How does an antibody grip a helical surface where lysines and arginines crowd around patches of hydrophobic side chains? It has to cover the patches without burying charges unpaired. That is the problem posed by small ribosomal subunit protein bS20.

Target sequence: MANIKSQIKRIRTNERRRLRNQSVKSSLRTAIRGFREAVDAGDKDKASELLHATSRKLDKAASKGVIHPNQAANKKSALALALNKL

Starting antibody Fv: VH: QVQLQQSGPRLVRPSQTLSLTCAISGDSIDKIWTFWSWIRQSPSRGLEWLGRTDTYPPPRNDYAVSVKSRITVNPDTSRNQFTLQLNSVTPEDTALYYCARAELRPGLLFSEVFEYWGQGTLVTVSS VL: QSALTQPASVSGSPGQSITISCTGTSSDARYDFEVNWYQQHPDKAPKVLLYEDTKRPSGVSSRFSGSKSGNTASLTISGLQAEDQADYHCSSDGGDEPTVFGGGTKLTVL

The two are predicted to dock like this:
Amino acid sequence: MANIKSQIKRIRTNERRRLRNQSVKSSLRTAIRGFREAVDAGDKDKASELLHATSRKLDKAASKGVIHPNQAANKKSALALALNKL
Amino acid sequence: QVQLQQSGPRLVRPSQTLSLTCAISGDSIDKIWTFWSWIRQSPSRGLEWLGRTDTYPPPRNDYAVSVKSRITVNPDTSRNQFTLQLNSVTPEDTALYYCARAELRPGLLFSEVFEYWGQGTLVTVSS
Amino acid sequence: QSALTQPASVSGSPGQSITISCTGTSSDARYDFEVNWYQQHPDKAPKVLLYEDTKRPSGVSSRFSGSKSGNTASLTISGLQAEDQADYHCSSDGGDEPTVFGGGTKLTVL
Repeated sequence: MANIKSQIKRIRTNERRRLRNQSVKSSLRTAIRGFREAVDAGDKDKASELLHATSRKLDKAASKGVIHPNQAANKKSALALALNKL
Repeated sequence: QVQLQQSGPRLVRPSQTLSLTCAISGDSIDKIWTFWSWIRQSPSRGLEWLGRTDTYPPPRNDYAVSVKSRITVNPDTSRNQFTLQLNSVTPEDTALYYCARAELRPGLLFSEVFEYWGQGTLVTVSS
Repeated sequence: QSALTQPASVSGSPGQSITISCTGTSSDARYDFEVNWYQQHPDKAPKVLLYEDTKRPSGVSSRFSGSKSGNTASLTISGLQAEDQADYHCSSDGGDEPTVFGGGTKLTVL
């Protein structure tokens, strides 16, 4: 049975990791929203620029263990496909 | 109003190909930010995602690992519909089959959200 | 998430609150995930109840709420009503696949 000090450390570590993951996910959502707005506006140059930046954030999130590498790869592919439809 | 209308045979013999069609009204199969999917349901396995298609050339199709050797999902932009073909069926492929539209909304990063479903087609695989 | 585990059944009485869990496998526990919830009445297609863990589409009652702790997402139904008797499914990204569903939970209203 873990003692009280060990339980407090585990709770604190889990909470800090969860807050970091939420921040990374929020940053990803903002980047994807900006890209989608550029695509919806038909601004291919802006969308292309935002695709590059968003792809880098997806790769970084995967390297940090926030998302699975396959999630990053699949999302990048879907965003690139949307750009090509412009 | 978006509607997905399914059609296809309800009885298929073992070793044959199961083929279903999903016709789309109130929306275009070319709609950006969407994926067109097939999902089946059985008492033993519940809801099971089978695959999806995007119509943009080159087409992107993703298939469930459990069926990827036997499945094809094909868009038909001229008819605004998409099909499921599942080869070499067995009685374990007996299920209620649905087509569905997933919309990728702003902020939705990691999973599909299926907001529109076809009416379902119960397909029995039996001799 | 390569698999999602739900209880096979839950039950409650009118007016009570109940919670349905959806747990990812331990092999995927290090990755964050987002869960969607569907309600399915007999002989009908599933209907989106929640997405992105907690968000309700237009027209879904605030009696339905979602939460997530670690690798377990939860759907809570407050003020349980007879029409809530249905099957409930969770779904998430499957890692190798865009979507996996949980096994489903049958809710019985007593």

Every structure and binding effect described here is computed, not measured. Residues are numbered sequentially along each chain, and each mutant is built on and compared with the incumbent, the best design so far.

## Mutant 1

Problem: Heavy-chain Leu109 rests against target Leu28 and Ile32, and its backbone hydrogen-bonds to Lys75. Light-chain Asp53 has no steady contact. What follows from Leu109 to His with Asp53 to Arg?

Solution: The pair is predicted to weaken binding and is dropped. No reliable structure emerges, but polar histidine may suit that hydrophobic patch poorly, and the basic target may repel arginine.

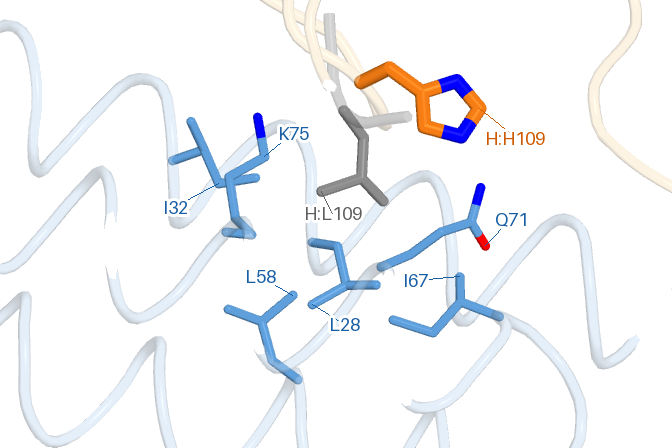
Heavy-chain Leu109 (gray) to His (orange), with target Leu28, Ile32 and Lys75 among the blue residues. In every panel, a dashed line is a polar contact in that particular model; the text follows the consensus of the predictions, so the two can differ.

## Mutant 2

Problem: Heavy-chain Arg60 hydrogen-bonds to target Asn74 and Ser77, while heavy-chain Pro106 touches target Arg33 and Arg36. How do Arg60 to Tyr and Pro106 to Lys fare?

Solution: Predicted binding weakens, so the incumbent stays. The new contacts are uncertain, though lysine would plausibly loosen the loop and put positive charge beside two arginines.

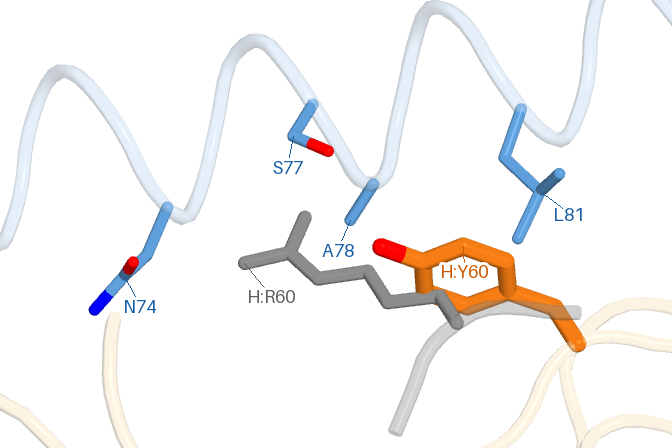
Heavy-chain Arg60 to Tyr, near target Asn74 and Ser77.

## Mutant 3

Problem: Heavy-chain Trp33 nestles among target Phe35, Arg36, Val39, Leu79 and Ala82 and hydrogen-bonds to Asp40. Heavy-chain Tyr56 meets target Leu81, Asn84 and Lys85. What about Trp33 to Glu with Tyr56 to Glu?

Solution: These swaps are predicted to weaken binding and are discarded. The mutant cannot be placed confidently, but carboxylates are probably poor substitutes for rings on this largely hydrophobic surface.

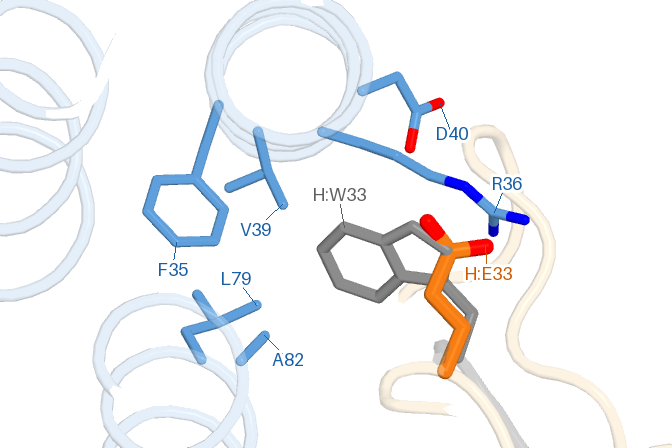
Heavy-chain Trp33 to Glu, overlaid on the earlier pose beside target Phe35, Val39 and Asp40.

## Mutant 4

Problem: Heavy-chain Arg105 grazes target Arg36, and light-chain Asp93 hydrogen-bonds to target Gln71. What do Arg105 to Pro and Asp93 to Lys do?

Solution: Predicted binding is about the same, and the incumbent remains. The proline's backbone hydrogen-bonds to target Arg36, the lysine merely touches target Gln71, and heavy-chain Arg60 loses a bond to target Asn74. Gains and losses may cancel.

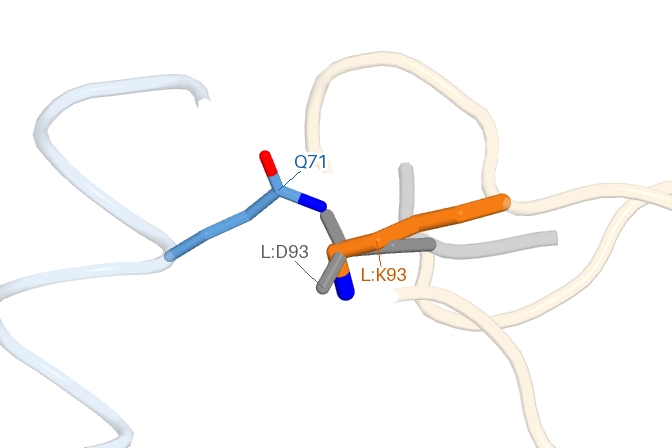
Light-chain Asp93 to Lys, beside target Gln71.

## Mutant 5

Problem: Heavy-chain Leu104 bonds through its backbone to target Arg36, and light-chain Glu34 forms a salt bridge with target Arg29. What comes of Leu104 to Gln with Glu34 to Asp?

Solution: Modelled binding is essentially unchanged, and neither swap is kept. The backbone bond survives and the aspartate pairs with both target Lys25 and Arg29, perhaps offset by heavy-chain contacts lost at target Asn74, Leu81 and Ala82.

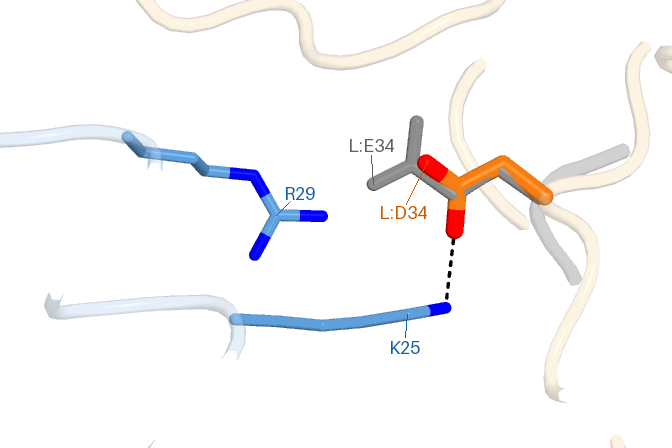
Light-chain Glu34 to Asp, with target Lys25 and Arg29.

## Mutant 6

Problem: Heavy-chain Trp33 covers the patch around target Val39, whereas light-chain Ala29 has no regular partner. How does binding respond to Trp33 to Tyr plus Ala29 to Glu?

Solution: It is predicted to weaken, leaving the incumbent in place. There is no dependable structure. A smaller ring may cover the patch less well, though the glutamate could also be responsible.

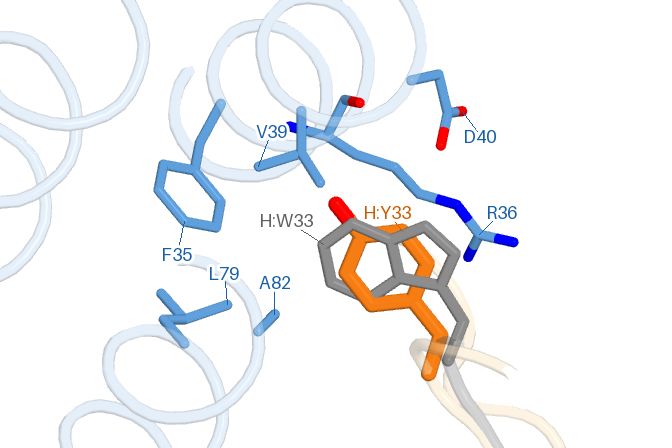
Heavy-chain Trp33 to Tyr, overlaid on the earlier pose near target Arg36, Val39 and Asp40.

## Mutant 7

Problem: Light-chain Asp93 touches and hydrogen-bonds to target Gln71. What does Asp93 to Tyr do alone?

Solution: It is predicted to strengthen binding, giving a new incumbent. Tyrosine lies against target Asn70 and Gln71 and hydrogen-bonds to Asn74 and the Gln71 backbone. The backbone of light-chain Gly95 also gains a bond to target Asn70. A hydroxyl-tipped ring probably spans this neutral, polar stretch better than aspartate or lysine.

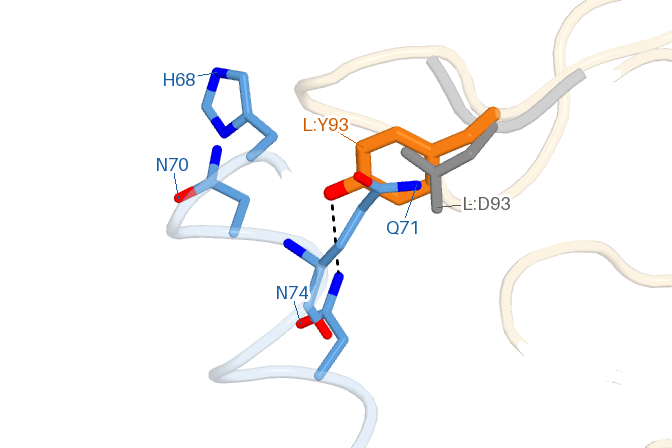
Light-chain Asp93 to Tyr, with target Asn70, Gln71 and Asn74.

## Mutant 8

Problem: Light-chain Tyr31 lies across target Gly65, Ile67, His68 and Pro69. What is the effect of Tyr31 to Leu?

Solution: The swap is predicted to weaken binding greatly and is rejected. Leucine's placement is unresolved, but this target loop likely favors a broad, flat ring over a branched side chain.

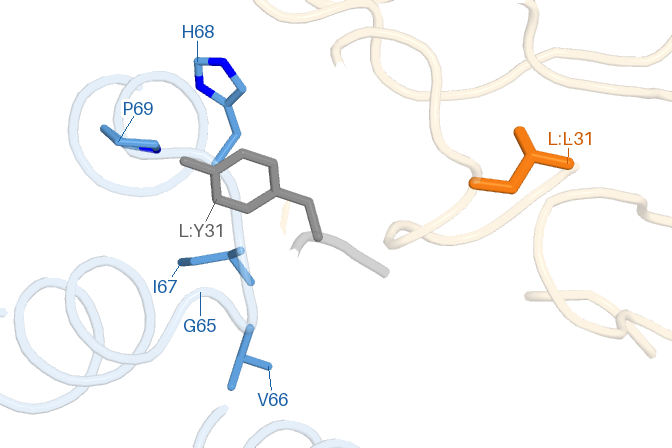
Light-chain Tyr31 to Leu, overlaid on the earlier pose along target Gly65 through Pro69.

## Mutant 9

Problem: Heavy-chain Ile32 touches target Ala82, and heavy-chain Pro58 makes no lasting contact. What happens with Ile32 to Arg and Pro58 to Asn?

Solution: Together they are predicted to strengthen binding, and both join the incumbent. The arginine forms a salt bridge with target Asp40, a rare acid here, and the asparagine meets target Leu81. Heavy-chain Pro57 gains contacts with target Leu81, Ala82 and Lys85, while some others disappear. Charge pairing, loop reshaping or both could explain the gain.

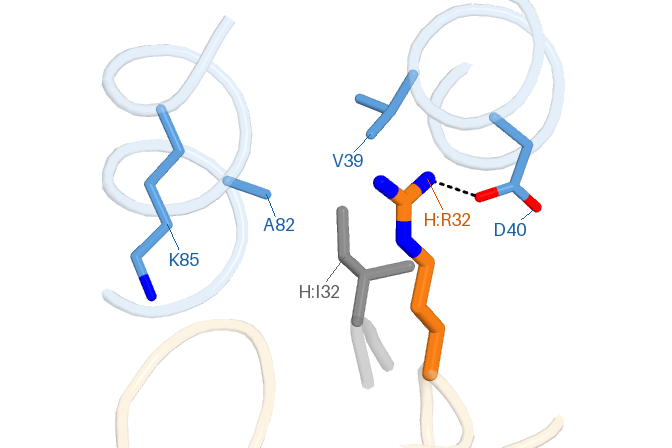
Heavy-chain Ile32 to Arg, with target Asp40 and Ala82.

## Mutant 10

Problem: Heavy-chain Arg105 only brushes target Arg36, and light-chain Thr99 has no consistent contact. What results from Arg105 to Pro with Thr99 to Ile?

Solution: Predicted binding strengthens, and both swaps carry forward. Neither residue gains a contact, so their own interactions do not explain it. Heavy-chain Tyr56 now reaches target Val39 and heavy-chain Leu109 reaches target Lys25, suggesting an indirect effect. The same proline brings no net gain in mutant 4, so context or the partner swap may matter.

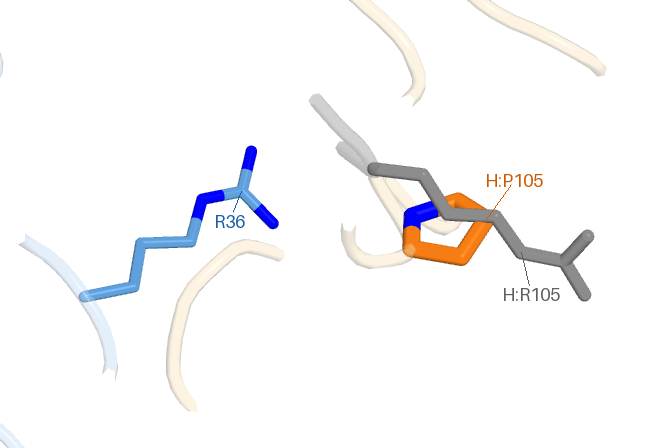
Heavy-chain Arg105 to Pro, beside target Arg36.

## Mutant 11

Problem: Light-chain Arg30 makes a backbone hydrogen bond to target Arg17, and light-chain Phe33 leans on target His68 and Gln71. How do Arg30 to Phe and Phe33 to Pro fare?

Solution: They are predicted to weaken binding and are set aside. The new phenylalanine touches target Arg17 and Gly65, but the proline scarcely reaches target Lys25, which loses its salt bridge with light-chain Asp32. Proline may distort the loop as well as remove a useful ring.

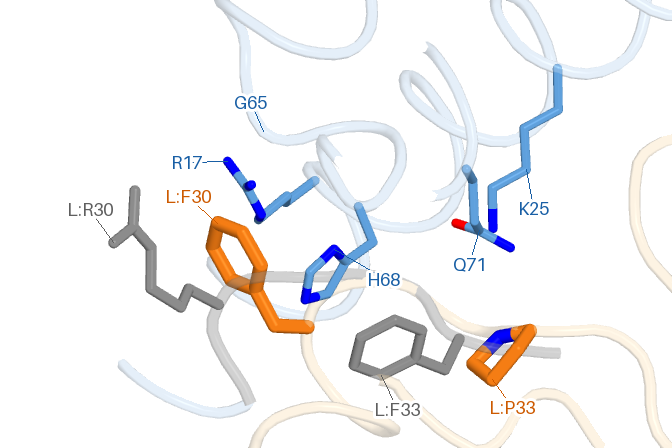
Light-chain Arg30 to Phe and Phe33 to Pro, with target Arg17, Lys25, His68 and Gln71.

## Mutant 12

Problem: Heavy-chain Arg32 pairs with target Asp40, and heavy-chain Tyr56 contacts target Val39 and Lys85. What about Arg32 to Tyr with Tyr56 to Glu?

Solution: Computed binding weakens sharply, and the incumbent holds. The new tyrosine touches target Val39, Ala82 and Lys85, and the glutamate forms a salt bridge with that lysine. This apparently cannot make up for losing the earlier bridge, the ring at heavy-chain position 56 and contacts from heavy-chain Pro57.

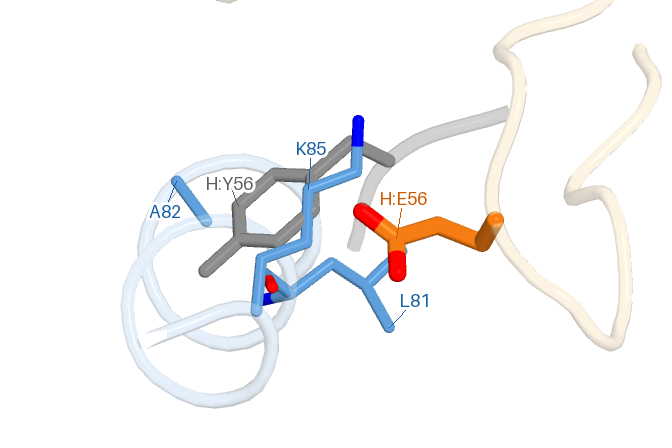
Heavy-chain Tyr56 to Glu near target Leu81 and Lys85, with the old binder overlaid on the new pose.

## Mutant 13

Problem: Heavy-chain Arg32 bridges to target Asp40, and light-chain Tyr93 now rests on target His68 and Gln71. What follows from Arg32 to Ile and Tyr93 to Asp, both starting residues?

Solution: The reversal is predicted to weaken binding and is not adopted. Isoleucine touches only target Ala82, and aspartate only target Gln71. Losing the salt bridge and the ring probably accounts for it, in unknown shares.

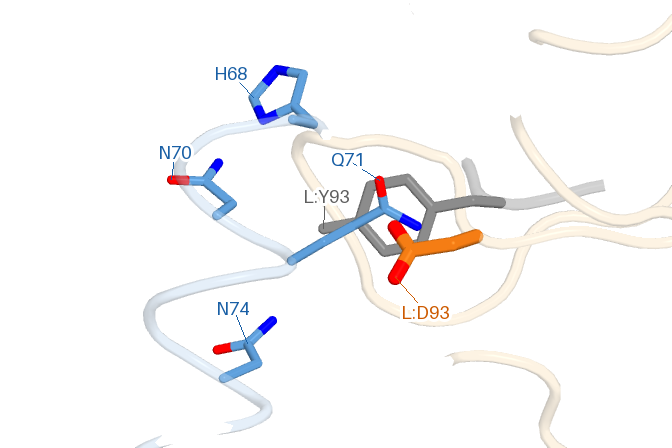
Light-chain Tyr93 to Asp, with target His68 and Gln71.

## Mutant 14

Problem: Light-chain Tyr31 covers the target loop around Ile67, and light-chain Glu52 forms a salt bridge with target Arg29. What do Tyr31 to Ile and Glu52 to Tyr do?

Solution: They are predicted to weaken binding severely, so neither stays. Both new residues lack steady contacts. As in mutant 8, a branched side chain seems a poor replacement for the ring, and the lost charge pair may add to the cost.

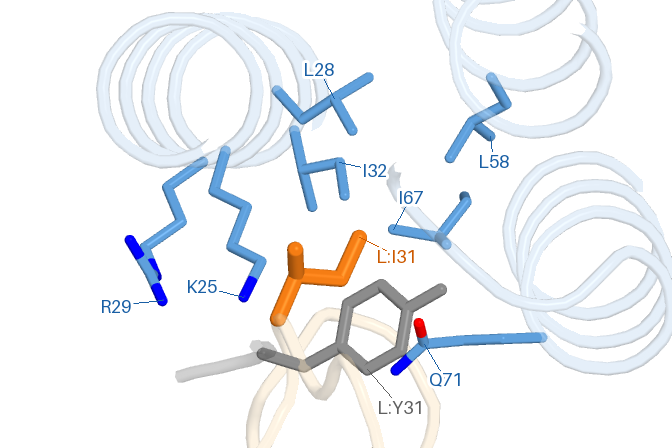
Light-chain Tyr31 to Ile with target Lys25, Arg29 and Ile67, the old binder overlaid on the new pose.

## Mutant 15

Problem: Heavy-chain Pro106 touches target Arg33, and heavy-chain Phe110 sits among target Leu58, Ile67, Gln71 and Lys75. What comes of Pro106 to Val with Phe110 to Thr?

Solution: Predicted binding is far weaker, and the incumbent stands. Valine finds no stable contact, threonine just grazes target Gln71, and the loop's backbone bonds to target Arg29 and Lys75 vanish. Threonine is probably too small and polar for this hollow, and proline may help hold the loop's shape.

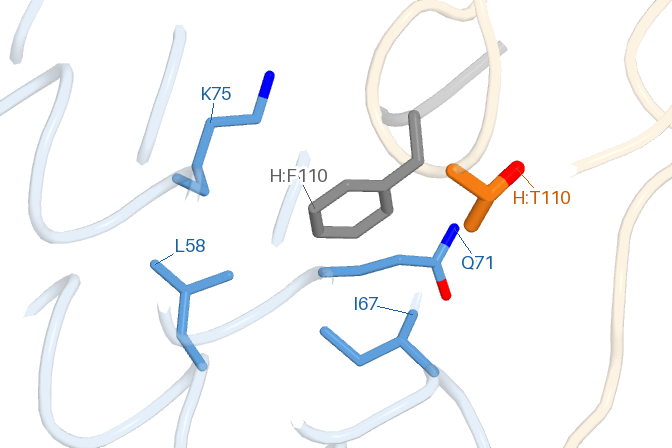
Heavy-chain Phe110 to Thr, among target Leu58, Ile67, Gln71 and Lys75.

## What the predictions favor

The best design overall is mutant 10: VH: QVQLQQSGPRLVRPSQTLSLTCAISGDSIDKRWTFWSWIRQSPSRGLEWLGRTDTYPNPRNDYAVSVKSRITVNPDTSRNQFTLQLNSVTPEDTALYYCARAELPPGLLFSEVFEYWGQGTLVTVSS VL: QSALTQPASVSGSPGQSITISCTGTSSDARYDFEVNWYQQHPDKAPKVLLYEDTKRPSGVSSRFSGSKSGNTASLTISGLQAEDQADYHCSSYGGDEPIVFGGGTKLTVL

It carries heavy-chain Ile32 to Arg, Pro58 to Asn and Arg105 to Pro, plus light-chain Asp93 to Tyr and Thr99 to Ile. It is predicted to bind far more strongly than the start, with moderate confidence in the modelled interface.

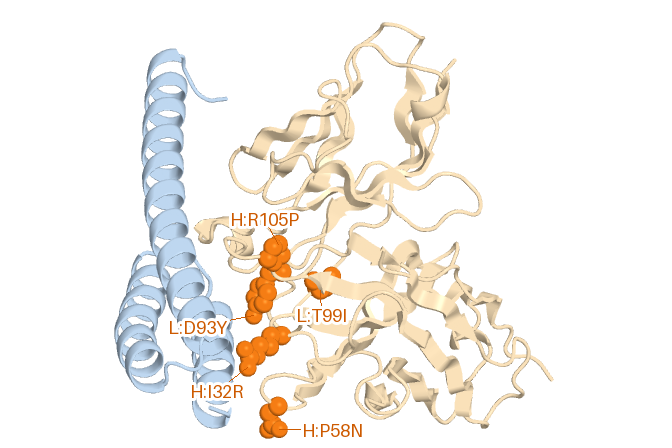
The final complex, with the target pale blue, the binder pale orange and the changed side chains as orange spheres.

The predictions most clearly favor tyrosines at light-chain positions 31 and 93, against the target stretch from Gly65 to Gln71, since single swaps isolate both. Paired swaps suggest keeping rings at light-chain Phe33 and heavy-chain Trp33, Tyr56 and Phe110, along with hydrophobic heavy-chain Leu109 and rigid heavy-chain Pro106.

Charges appear to be favored where they have specific partners: heavy-chain Arg32 with target Asp40, and light-chain acids at 32, 34 and 52 with target Lys25 and Arg29. The predictions argue against trading interface rings for smaller or acidic side chains, even on so basic a target.